Scientist: The target is tRNA (pseudouridine(54)-N(1))-methyltransferase from Thermoproteus.

Target sequence: MSFLIKSDTACWRDFPPEPLVKGRADVLLDFALEALRAGASRVYLTFCDGVVVEVEQTSARSARELARELPNMRRYEASLRDIVGRWAGPVFYLHESGIDIDRASIPRDSLIVVGDQDGLSQEDEEFLRGRATWVSIGPLPYLSWFCAPYVARKMGLSPRRQ

Starting minibinder: GYFKYYPPGDEPTQEIAQVALNSWKMIVDDFKRDPSNPEILAHMMNRLESMLESPGIQEIMTPEQRELFEKLKRETEELLQ

All structures and binding changes here are computed predictions, unconfirmed by measurement.

In the first round, what happens with binder Met26 to Gln?

Colleague: It is expected to enhance affinity. Methionine, in the binder's first helix, rests against target Ile137, Tyr142, Phe146 and Tyr150. Glutamine still meets all three rings and adds hydrogen bonds to both tyrosines and the Ile137 backbone. Its amide probably satisfies polar groups that methionine could only cover. Gln26 enters the working design.

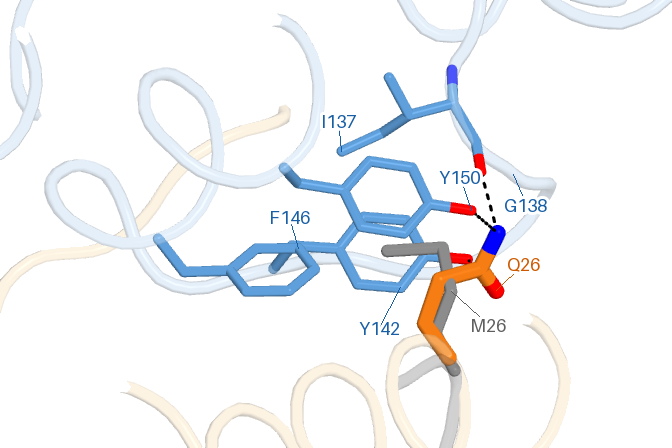
Binder Met26 to Gln, old side chain gray and new orange, with target Ile137, Gly138, Tyr142, Phe146 and Tyr150 in blue. The close-ups each come from a single predicted structure, whose polar contacts are dashed; the text counts only contacts that most of the models share.

Scientist: What about Leu48 to Lys, in the binder's second helix?

Colleague: Predicted binding is weaker. Leucine lies against target Trp145. Lysine also reaches target Leu143 and Phe146, while binder Met44 loses touch with Trp145. These neighbors are hydrophobic, so the cost of placing a charge among them likely outweighs the extra contact. Leu48 stays.

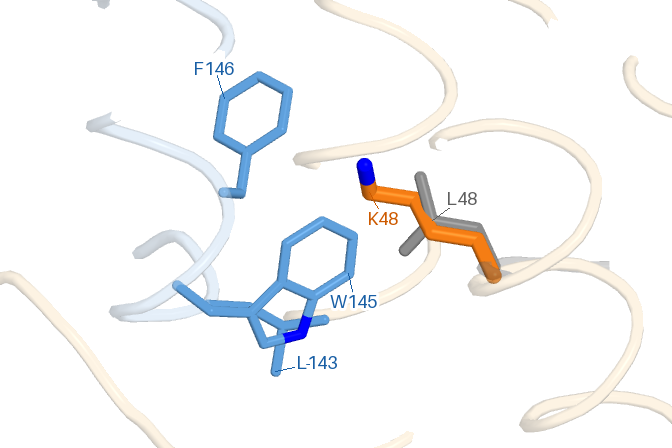
Binder Leu48 to Lys, with target Leu143, Trp145 and Phe146.

Scientist: And Ser23 to Asn, in the binder's first helix?

Colleague: That comes out ahead in the prediction. Serine hydrogen-bonds to the backbone of target Leu143 and touches Phe146. Asparagine keeps both contacts, adds a bond to the backbone of target Pro141 and meets Tyr142. The longer amide seems able to bridge two backbone sites on this loop. Asn23 is carried forward.

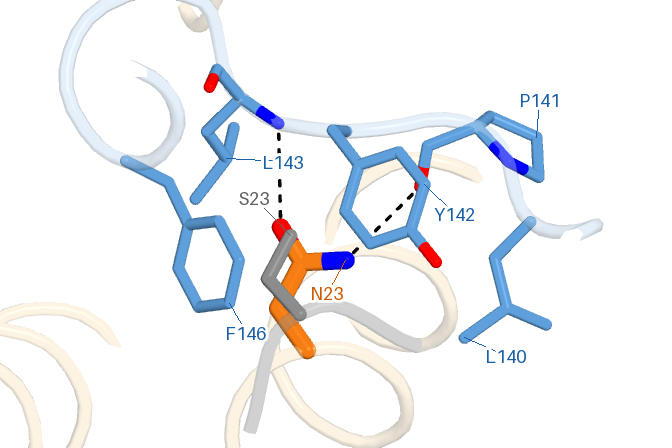
Binder Ser23 to Asn, with target Leu140 through Leu143 and Phe146.

Scientist: How does binder Pro38 to Leu fare?

Colleague: Predicted binding is about the same. This position in the second helix makes no lasting contact with the target as either residue, which may be why it matters little. The working design keeps proline.

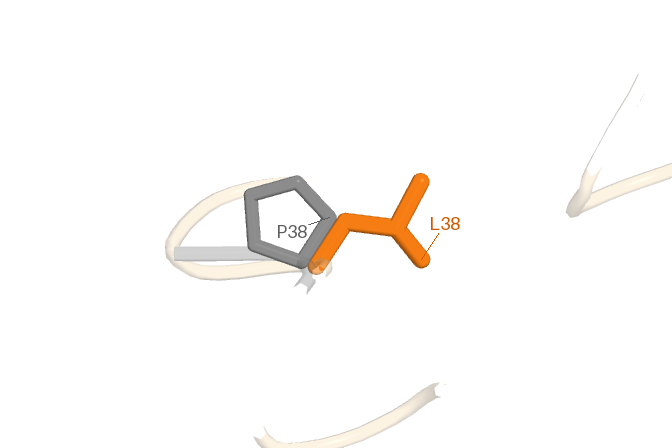
Binder Pro38 to Leu, with no target residue near enough to show.

Scientist: What does Tyr2 to Gly do in the binder's opening loop?

Colleague: The calculation shows little change. Tyrosine lies against target His95, Glu96, Leu140 and Tyr142, and hydrogen-bonds to Ser136 and the backbones of Ile137, Gly138 and Tyr142. Glycine only grazes target Pro141 and Tyr142, while binder Phe3 gains contact with target Ser144. The contacts don't explain why so much can go at no clear cost. Tyr2 remains.

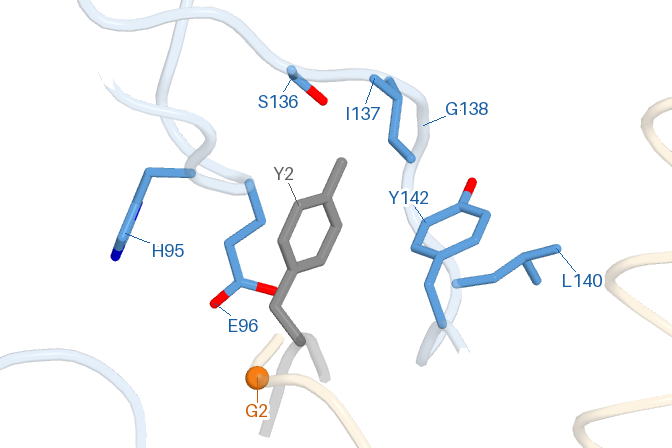
Binder Tyr2 to Gly, with target residues including His95, Glu96, Ser136 and Tyr142.

Scientist: And the binder's Asp30 to Met?

Colleague: It comes out roughly level in the prediction. From the first helix, aspartate hydrogen-bonds to target Tyr150 and forms a salt bridge with Lys154. Methionine touches both without those bonds, but a new salt bridge between binder Asp34 and target Arg153 may help compensate. The swap is not kept.

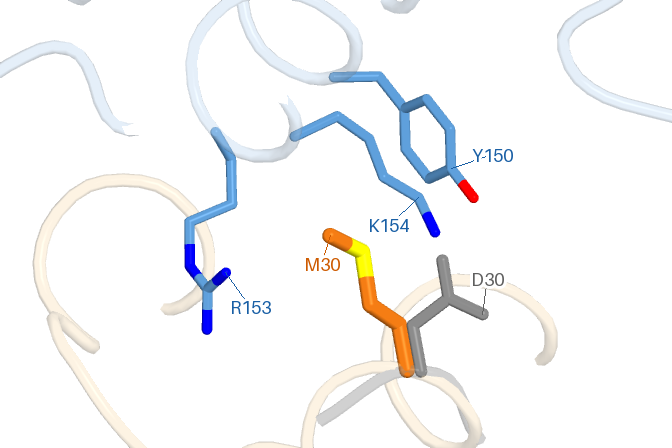
Binder Asp30 to Met, with target Tyr150, Arg153 and Lys154.

Scientist: What about Arg47 to Lys, in the binder's second helix?

Colleague: Expected affinity is essentially unchanged. Both residues form salt bridges with target Asp30 and Glu34 and lean on Trp145. A positive charge on a long side chain appears to serve in either form. Arg47 stays.

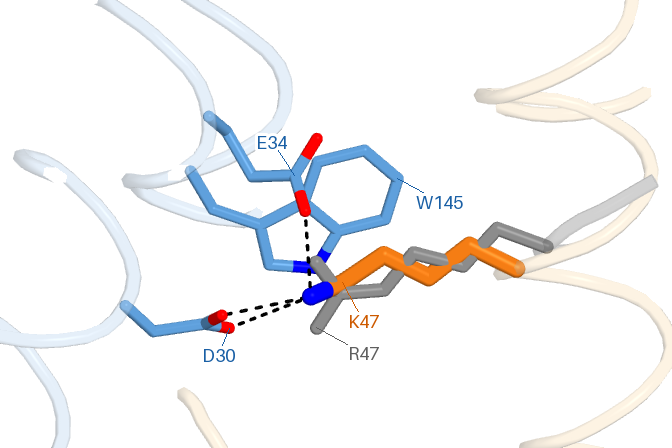
Binder Arg47 to Lys, with target Asp30, Glu34 and Trp145.

Scientist: How about Asn37 to Gln, in the loop between the binder's helices?

Colleague: The calculation has no clear preference. Either amide touches target Arg153 and hydrogen-bonds to the Leu157 backbone. Glutamine also reaches target Gly156, apparently to little effect, so Asn37 is retained.

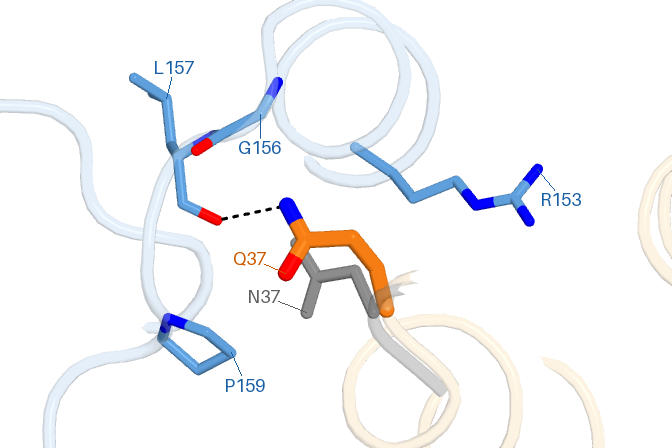
Binder Asn37 to Gln, with target Arg153, Gly156, Leu157 and Pro159.

Scientist: What comes of binder Gly1 to Ala?

Colleague: Predicted binding hardly moves. Glycine brushes target Pro141, and alanine adds only glancing contact with target Gln117 and Asp118. Binder Tyr5 gains a hydrogen bond to target Asp30, without evident benefit. A methyl at the chain's tip probably buries too little surface to matter, and Gly1 stays.

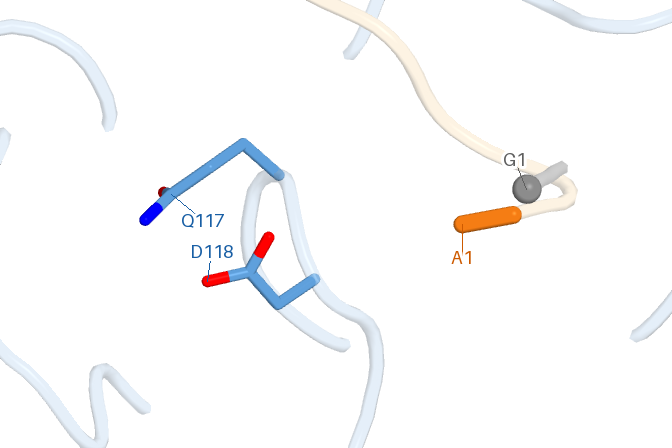
Binder Gly1 to Ala, with target Gln117 and Asp118.

Scientist: And Met44 to Phe, in the binder's second helix?

Colleague: It is neither favored nor disfavored by the calculation. Both side chains sit against target Trp145, Phe146, Pro149 and Tyr150, so this hydrophobic patch seems to accept a flexible chain or a ring. Binder Asn37, Ile40 and Leu41 lose some contact, while Tyr5 gains a bond to the backbone of target Asp116. The working design keeps methionine.

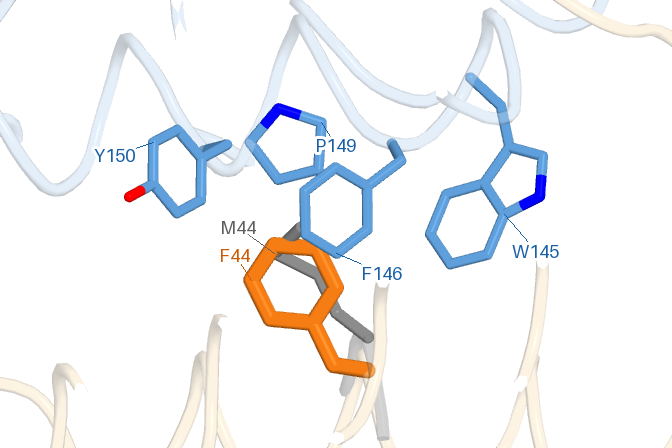
Binder Met44 to Phe, with target Trp145, Phe146, Pro149 and Tyr150.

Scientist: What happens in the round with binder Tyr2 to Glu?

Colleague: Affinity is expected to stay about the same. Tyrosine's packing and hydrogen bonds give way to a faint contact with target Glu96. Binder Phe3 gains a backbone hydrogen bond to that residue, and binder Asp10 meets target Val21. Together with the glycine swap, this suggests the tyrosine is dispensable despite its many contacts, though it stays in place.

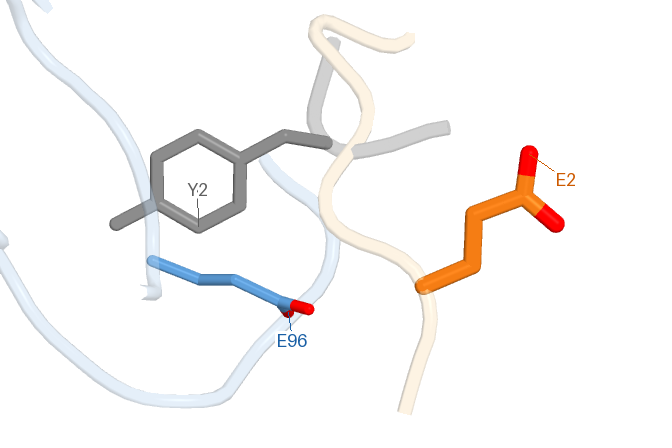
Binder Tyr2 to Glu near target Glu96, with the old binder laid onto the new pose.

Scientist: And binder Pro7 to Ser, further along that loop?

Colleague: This swap is favored by the calculation. Proline rests on target Arg24, whereas serine hydrogen-bonds to target Asp26. Proline has no hydrogen to donate, so serine plausibly suits the acidic neighbor better, and a freer backbone may help the loop settle. Ser7 joins the working design.

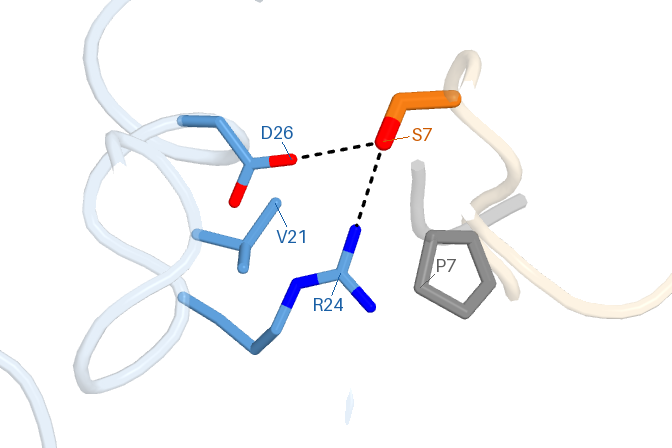
Binder Pro7 to Ser near target Val21, Arg24 and Asp26, with the old binder laid onto the new pose.

Scientist: What does binder Ser7 to Asn do from there?

Colleague: The two come out about even in the prediction. Asparagine preserves the bond to target Asp26, supporting the idea that a small hydrogen-bond donor is what counts here. Serine is retained.

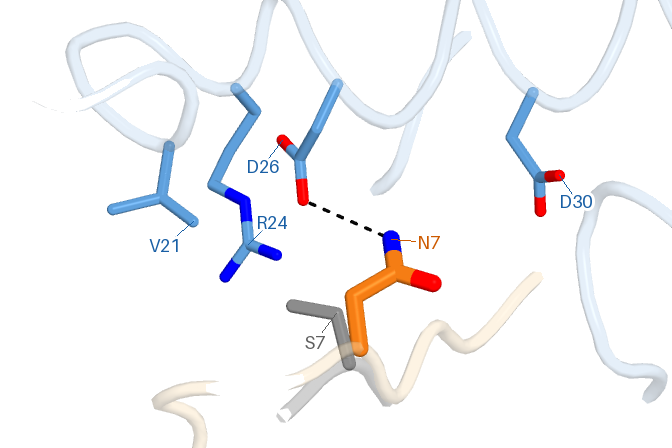
Binder Ser7 to Asn, with target Val21, Arg24, Asp26 and Asp30.

Scientist: How does binder Asn23 to Tyr fare?

Colleague: It is expected to reduce affinity sharply. Tyrosine still bonds to the backbones of target Pro141 and Leu143, and adds packing against Leu140 and Leu143. Elsewhere, however, binder Lys4 loses its backbone bond to target Ser144, binder Ser7 its bond to target Asp26, and binder Tyr2 its contact with target Leu140. The bulky ring may shift the fit enough to unsettle the binder's opening loop. Asn23 stays.

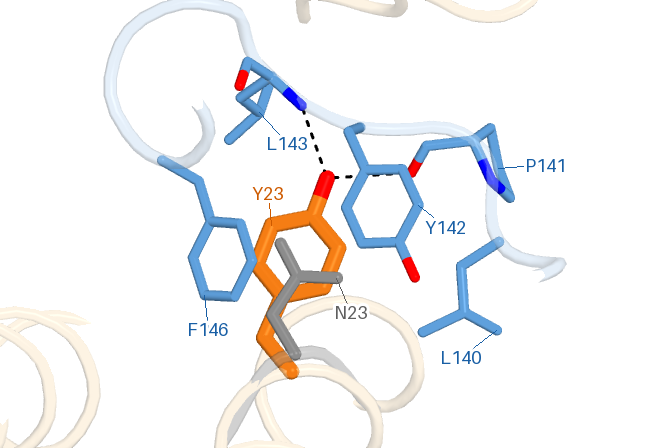
Binder Asn23 to Tyr, with target Leu140 through Leu143 and Phe146.

Scientist: And Ile27 to Val, in the binder's first helix?

Colleague: Predicted binding is much the same. Isoleucine touches target Phe146 and Tyr150, while the shorter valine reaches only Phe146, so the Tyr150 contact seems to add little. Ile27 remains.

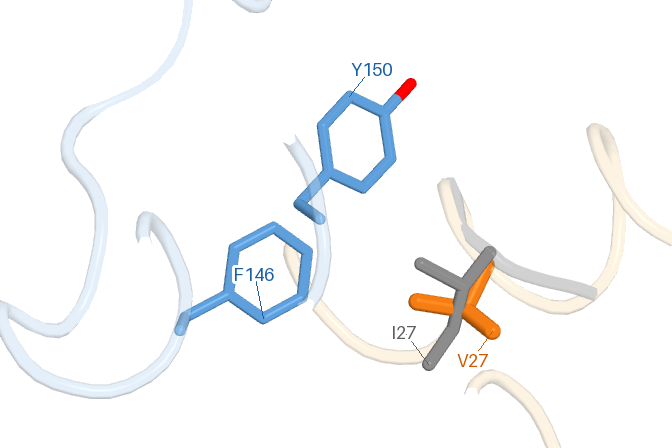
Binder Ile27 to Val, with target Phe146 and Tyr150.

Scientist: Which design is best overall?

Colleague: The one combining Met26 to Gln, Ser23 to Asn and Pro7 to Ser. Its predicted binding is far stronger than the starting design's, and its interface is modelled with confidence.

Final sequence: GYFKYYSPGDEPTQEIAQVALNNWKQIVDDFKRDPSNPEILAHMMNRLESMLESPGIQEIMTPEQRELFEKLKRETEELLQ

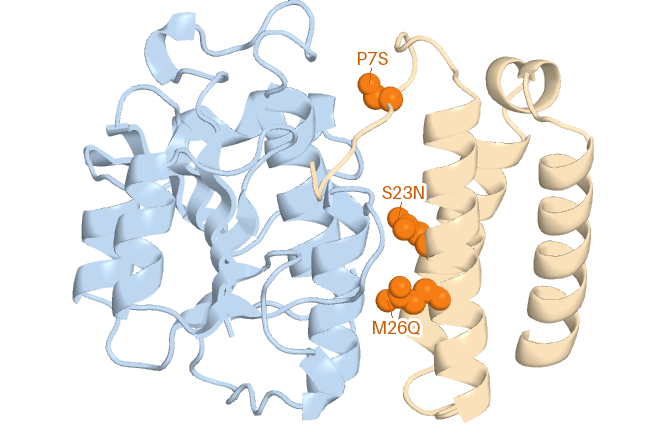
The final complex, target pale blue and binder pale orange, with side chains that differ from the start as orange spheres.

Scientist: So what does this target want from a binder?

Colleague: The predictions favor modestly sized polar side chains that make well-placed hydrogen bonds. On the binder, that means Asn23 for the backbone of target Pro141 and Leu143, Gln26 for target Tyr142, Tyr150 and the Ile137 backbone, and serine or asparagine at position 7 for target Asp26.

Around these, the modelled interface sets hydrophobic binder residues at 27, 44 and 48 against the target's aromatic patch of Trp145, Phe146 and Tyr150. Arginine or lysine at binder 47 pairs with target Asp30 and Glu34, and the backbone of binder Lys4 bonds to target Tyr142 and Ser144. Binder positions 1, 2, 30, 37 and 38 tolerate the swaps tried.

The predictions disfavor lysine at binder 48 and especially tyrosine at 23, which argues against charge on the hydrophobic patch or bulk beside the target loop. Both touch more of the target locally, yet predicted binding is weaker.